User: Which surface of the target, a DUF3305 domain-containing protein from Gammaproteobacteria, does this minibinder cover?

Target: MQQLDEHKLLQKDESIWPIAFRLVSEEKQVGRWTTLSWTIEDVVLYDQDRVHEIDESKGSYERLLTLYRDERTDYRFNLSSQDPHLFIVCEEENEQLSPLLITAAQSVASSYMDGDYQVLHIKTPLPVQAWMEAFIGRHGELIEFKRKRCKDKKGRSSGN

Starting binder: QKEFEAFRKNKLSSSTADDLLKRLKRYLKKFFKRSKSGYGYRYSINYFEFVNNIKQIANPLIRRYDKTGDKEYLEELEEFLDRIEAQLR

Predicted complex (target, then binder):
């Protein structure tokens, strides 16, 4: 029996990584009122050897981190920072948050900063950083990945 | 008719709060871009964090005002934004 493509949504591949996390609230005072402050906790990357239970009634979620070729400039900007991050865009309804999407692209995240969305963020795990580098290399390295660099293996400058 | 007038009133008040948030957000966008970015018009994570913190206070105040019509929520929002703006001077 062969594996089918429809099982791919629950597996990591070169452009999709399922990520589990918990959306946690705690009370915060604003003058005489309390409101909720939301954070992301318990980030777990998909691993086919480990099964994670997802219980949305307890604030646990899984969303697909998907990479797109036209977002590579955002990924490079993200990875070049001293603190690479992922964004979790949340909808707010009845003062409760639920996650809409996860993205590594600042341009996507910033488009939700108006209105009824809250954009939370987490540090990009090192395996995800390497995976994003591999994605950029795969789709961008077909052009001129070494023209700016004079380095040891070839040792020759190419310039021009 | 009563319901319609209440709806219009809530809509107007919500729009006013949105206007305050938009003005402050626009001002801070100029500040953070100019002082923090080495990558053109990209935002720092500090800007995302700051805006998100404002929303976590502002959004409940707006929604509670929309549901109750109690202007104390809008007044608290204005005071909050005034404090934020004063800290940025």
């Amino acid at each position: 029996m062969q594996q089918l493509d429809e099982h791919k949504l629950l597996q990591k591949d070169e452009s999709i990584w399922p990520i589990a996390f918990r959306l946690v609230s705690e009370e915060k005072q604003v003058g005489r009122w309390t409101t909720l402050s939301w954070t992301i906790e318990d980030v777990v990357l998909y691993d086919q050897d480990r099964v994670h239970e997802i219980d949305e009634s307890k604030g646990s979620y899984e969303r697909l981190l998907t990479l797109y070729r036209d977002e590579r400039t955002d990924y490079r900007f993200n990875l070049s920072s001293q603190d690479p991050h992922l964004f979790i865009v949340c909808e707010e309804e009845n003062e409760q948050l639920s996650p809409l999407l996860i993205t590594a692209a600042q341009s996507v995240a910033s488009s939700y900063m108006d209105g009824d969305y809250q954009v939370l963020h987490i540090k990009t795990p090192l395996p995800v950083q390497a995976w994003m580098e591999a994605f950029i290399g795969r789709h961008g390295e077909l052009i001129e990945f070494k023209r700016k660099r004079c380095k040891d293996k070839k040792g020759r400058s190419s310039g021009n | 008719q009563k319901e319609f007038e209440a709806f219009r009133k809530n809509k107007l008040s919500s729009s006013t709060a949105d206007d305050l948030l938009k003005r402050l957000k626009r001002y801070l966008k100029k500040f953070f871009k100019r002082s923090k970015s080495g990558y053109g018009y990209r935002y720092s994570i500090n800007y995302f964090e700051f805006v998100n913190n404002i929303k976590q206070i502002a959004n409940p105040l707006i929604r509670r005002y929309d549901k109750t019509g109690d202007k104390e929520y809008l007044e608290e929002l204005e005071e909050f934004l005034d404090r934020i703006e004063a800290q940025l001077r």

Expert: Mainly through its third helix, it covers the target's helical stretch from Gln106 to Met113 and nearby strands bearing Phe87, Val119 and His121. Its fourth helix reaches target Val30 and Trp33. Every structure and binding effect here is computed, not measured.

User: Does Arg42Ile, in a binder loop, sacrifice binding strength?

Expert: Yes, predicted strength drops. Arg42 forms a salt bridge with target Asp74 and rests against Phe77 and Gln106. Isoleucine lacks that charge and reach, but the variant has no reliable modelled placement, so the cause is uncertain. The starting design remains the incumbent, the best so far.

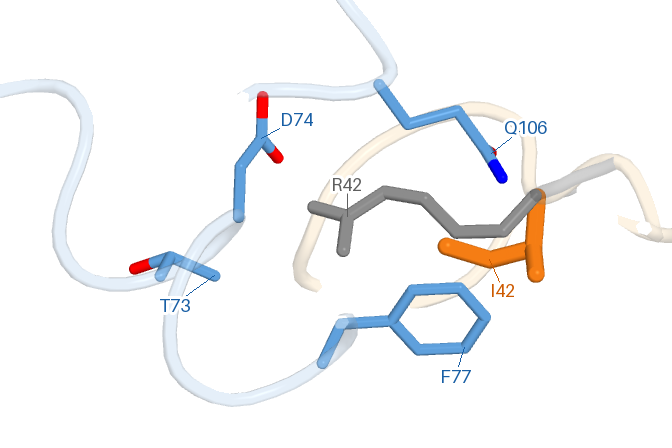
Arg42Ile near target Asp74, Phe77 and Gln106, with the old side chain gray, the new one orange and target residues blue. Only one of the repeated predictions is pictured each time, with dashes for its possible hydrogen bonds; the text counts only contacts that most of the models share.

User: Is the Glu76Asp variant, altered in helix 4, a stronger binder?

Expert: No, it is predicted to bind about as well. Glu76 lies against target Val30 and Trp33. The shorter aspartate loses Val30 but keeps Trp33 and adds a hydrogen bond to it, apparently an even trade. Glu76 stays.

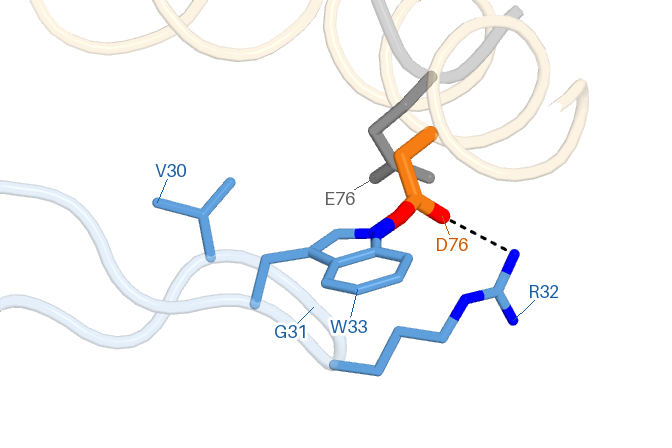
Glu76Asp near target Val30 and Trp33.

User: Does Pro60Arg, in helix 3, impair binding?

Expert: No, it improves predicted binding and gives a new incumbent. Proline only rests on target Thr35. Arginine keeps that contact, forms salt bridges with Glu27 and Glu95, and hydrogen-bonds to Thr34's side chain and backbone. A long cation seems well suited to this acidic spot, and removing proline may also help the helix. The binder shifts too, and its Arg42 loses its contacts, so the effect may not be purely local.

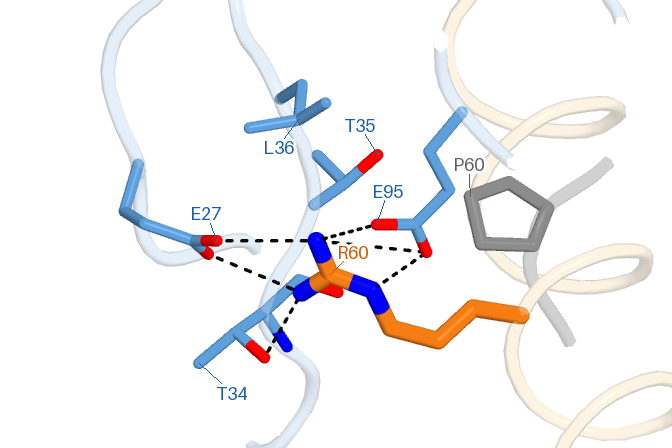
Pro60Arg near target Glu27, Thr34, Thr35 and Glu95.

User: Does Phe80Arg, in helix 4, cost binding strength?

Expert: Yes, the prediction is weaker, so Phe80 stays. Its ring lies against target Trp33, which arginine hardly reaches, and binder Glu79 also loses its salt bridge to target Arg32. Nonpolar contact with the tryptophan probably helps seat this helix.

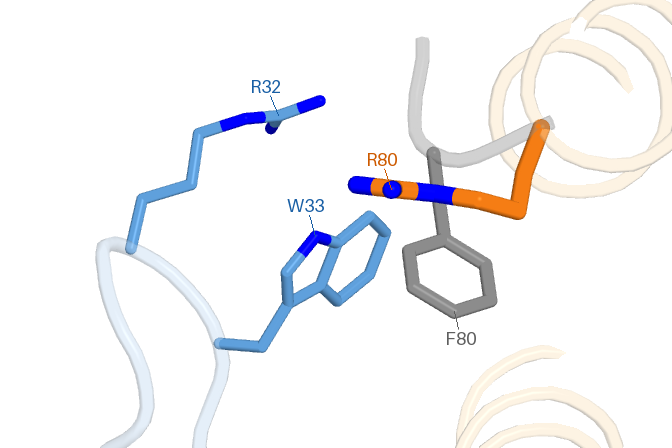
Phe80Arg near target Arg32 and Trp33.

User: Does Arg63Asn, in helix 3, make a stronger binder?

Expert: No, modelled binding is about the same, and the incumbent stands. Arg63 touches target Asn94 and pairs with Glu95, whereas asparagine makes no lasting contact. Binder Arg42 regains target Asp74 and Phe77, which may compensate.

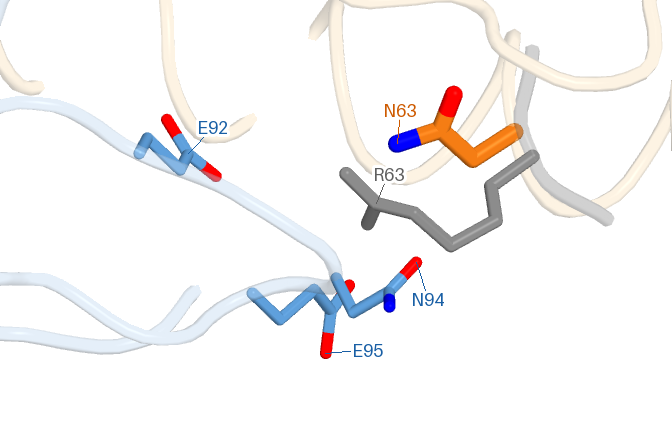
Arg63Asn near target Glu92, Asn94 and Glu95.

User: Does Arg63Leu impair binding?

Expert: No, predicted binding is left intact. Leucine gives up the salt bridge but lies against target Asn94 and Glu95. Both replacements suggest the charge is dispensable, perhaps because binder Arg60 already pairs with Glu95. Neither is adopted.

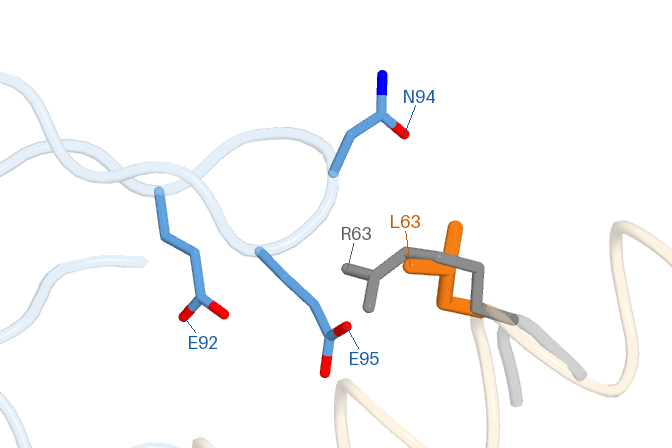
Arg63Leu near target Glu92, Asn94 and Glu95.

User: Does Asn52Phe, in helix 3, sacrifice strength?

Expert: Yes, computed strength falls, so Asn52 stays. It touches target Gln118 and hydrogen-bonds to the backbone of Val119. Phenylalanine reaches Trp38, Leu97, Gln118 and Leu120 but cannot make that bond. Satisfying the strand's backbone seems worth more than added hydrophobic contact.

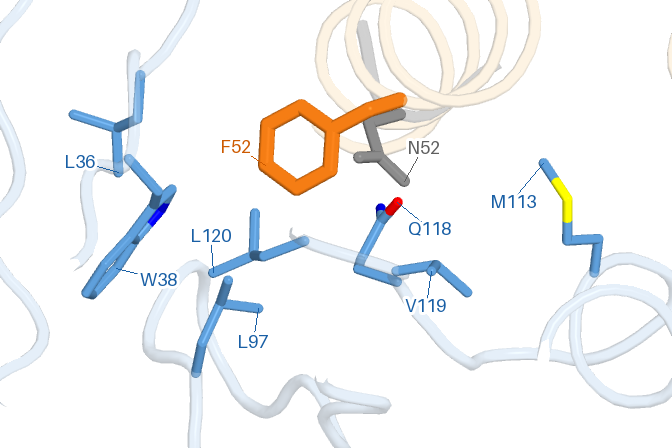
Asn52Phe near target Trp38, Leu97, Gln118, Val119 and Leu120.

User: Is the variant combining Arg60Trp with Arg83Lys, in helix 4, a stronger binder?

Expert: No, it is predicted to be weaker, and both are dropped. Tryptophan keeps contact with target Thr34 and Thr35, including the backbone hydrogen bond, but loses the salt bridges to Glu27 and Glu95. Lys83 fails to hold arginine's contact with target Trp33. Either substitution could be responsible.

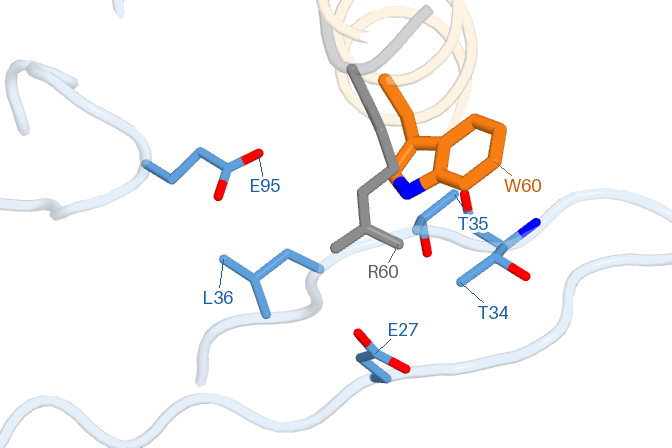
Arg60Trp near target Glu27, Thr34, Thr35 and Glu95.

User: Does Arg60Tyr on its own impair binding?

Expert: Yes, modelled binding is impaired. Arginine's salt bridges and hydrogen bonds disappear, tyrosine only grazes target Thr34, and the binder shifts. Like proline and tryptophan, it offers the glutamates no positive charge, which likely matters more than bulk. Arg60 stays.

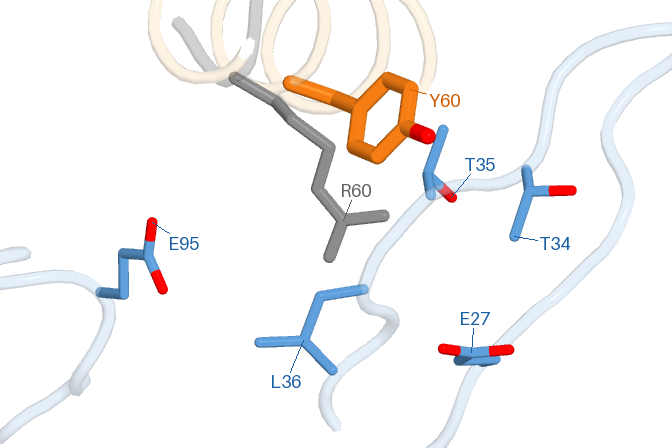
Arg60Tyr near target Glu27, Thr34, Thr35 and Glu95.

User: Does Phe32Lys, in helix 2, sacrifice binding strength?

Expert: No, predicted strength improves, and this becomes the incumbent. Phenylalanine leans on target Met113, while lysine forms a salt bridge with neighbouring Asp114. Binder Phe4 and Phe7 also pick up contacts with target Asp114 and Asp116. This acidic edge plausibly suits a cation better than a ring.

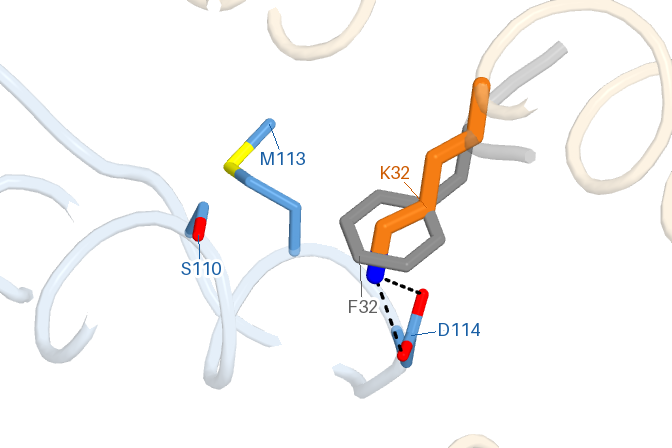
Phe32Lys near target Ser110, Met113 and Asp114.

User: Does Phe80Ile give a stronger binder?

Expert: No, it should bind about as well. Isoleucine preserves the packing against target Trp33 that arginine largely loses, suggesting a nonpolar side chain suffices without being aromatic. The incumbent keeps Phe80.

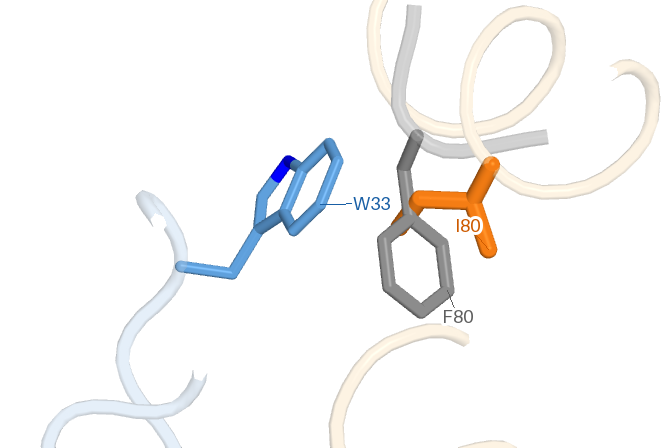
Phe80Ile beside target Trp33.

User: Does Ile45Val, in helix 3, impair binding?

Expert: No, computed binding holds about level. Ile45 sits against target His85, Phe87 and His121. Valine, one carbon smaller, keeps both histidines and loses Phe87, seemingly an affordable loss. Ile45 is retained.

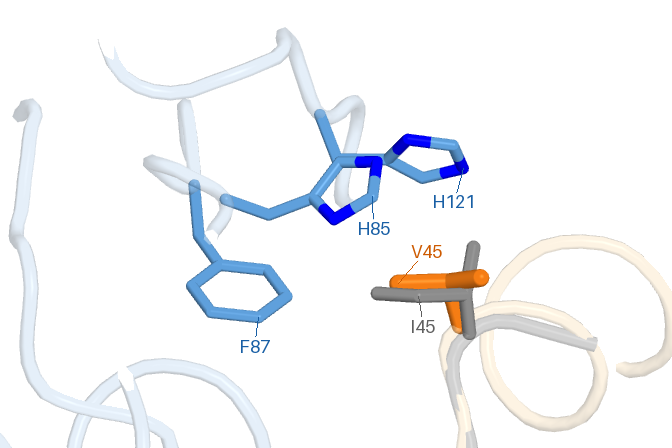
Ile45Val near target His85, Phe87 and His121.

User: Do Glu49Tyr and Arg63Gln together, both in helix 3, sacrifice strength?

Expert: Yes, predicted strength falls sharply, and the incumbent stands. Glu49 hydrogen-bonds to and rests on target His121, which tyrosine scarcely contacts. Gln63 loses arginine's salt bridges to target Glu92 and Glu95. Earlier tolerance at position 63 points to Glu49Tyr, but this round cannot separate the two.

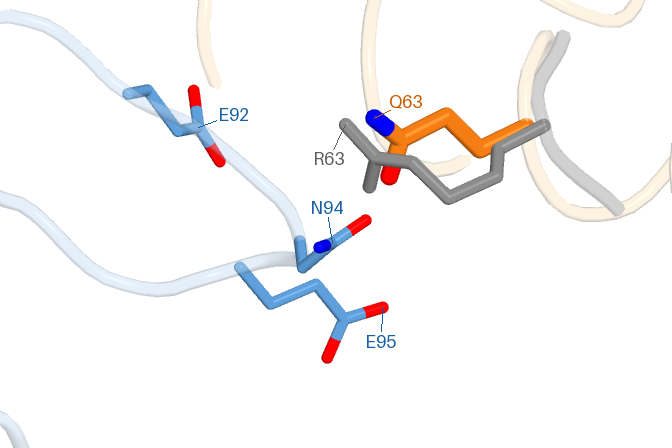
Arg63Gln near target Glu92, Asn94 and Glu95.

User: Is the Glu79Asn variant, changed in helix 4, stronger?

Expert: No, its predicted binding is similar, so Glu79 stays. Glutamate pairs with target Arg32 and touches Trp33, while the shorter, neutral asparagine only brushes them. Those contacts apparently add little.

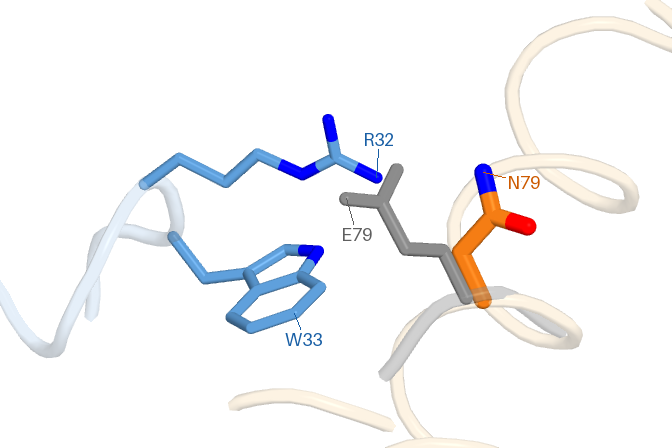
Glu79Asn near target Arg32 and Trp33.

User: Do Tyr43Leu, in the binder's loop, and Asn53Glu, in helix 3, impair binding?

Expert: No, they improve predicted binding, and both enter the incumbent. Leu43 loses tyrosine's contact with target Ser110 but keeps the backbone hydrogen bond to Gln106, and binder Lys32 now hydrogen-bonds to Ser110. Asn53 hardly reaches target Lys28 and Thr35, whereas glutamate forms a salt bridge with Lys28 and lies against Val30. That charge pairing is a plausible contributor, but neither substitution is tested alone.

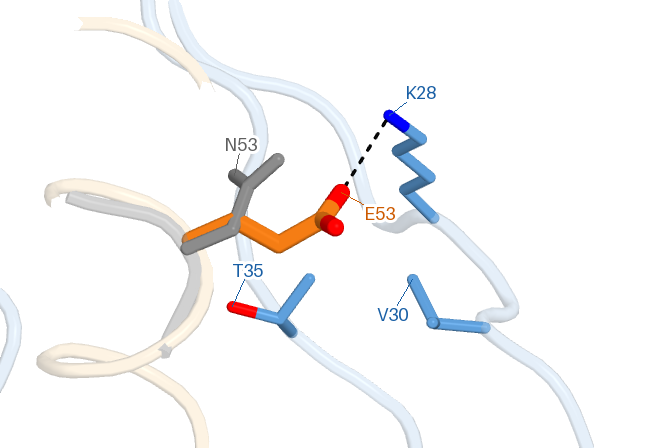
Asn53Glu near target Lys28, Val30 and Thr35.

User: Which design is best overall?

Expert: The one carrying Phe32Lys, Tyr43Leu, Asn53Glu and Pro60Arg. It is predicted to bind far better than the start, with a confidently modelled interface.

Final binder: QKEFEAFRKNKLSSSTADDLLKRLKRYLKKFKKRSKSGYGYRLSINYFEFVNEIKQIANRLIRRYDKTGDKEYLEELEEFLDRIEAQLR

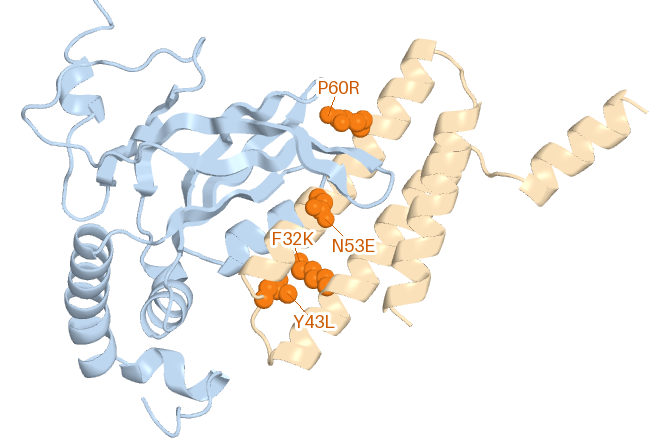
The whole final complex, with the target pale blue, the binder pale orange and side chains that differ from the start as orange spheres.

User: What does this target want from a binder?

Expert: The predictions favor a nonpolar core bordered by matched charges. Binder Phe48, never varied, covers target Phe87, Met113 and Val119. Beside it, position 45 accepts isoleucine or valine, and position 80 takes phenylalanine or isoleucine against target Trp33.

They favor arginine at 60 for target Glu27 and Glu95, lysine at 32 for target Asp114 and, less certainly, glutamate at 53 for target Lys28. Asn52 is worth keeping for its bond to the target's backbone, as is, probably, Glu49 for target His121. Positions 63, 76 and 79 tolerate the single substitutions tried.

They disfavor isoleucine at 42, arginine at 80, and aromatic rings that displace the polar contacts at 52, 60 and possibly 49.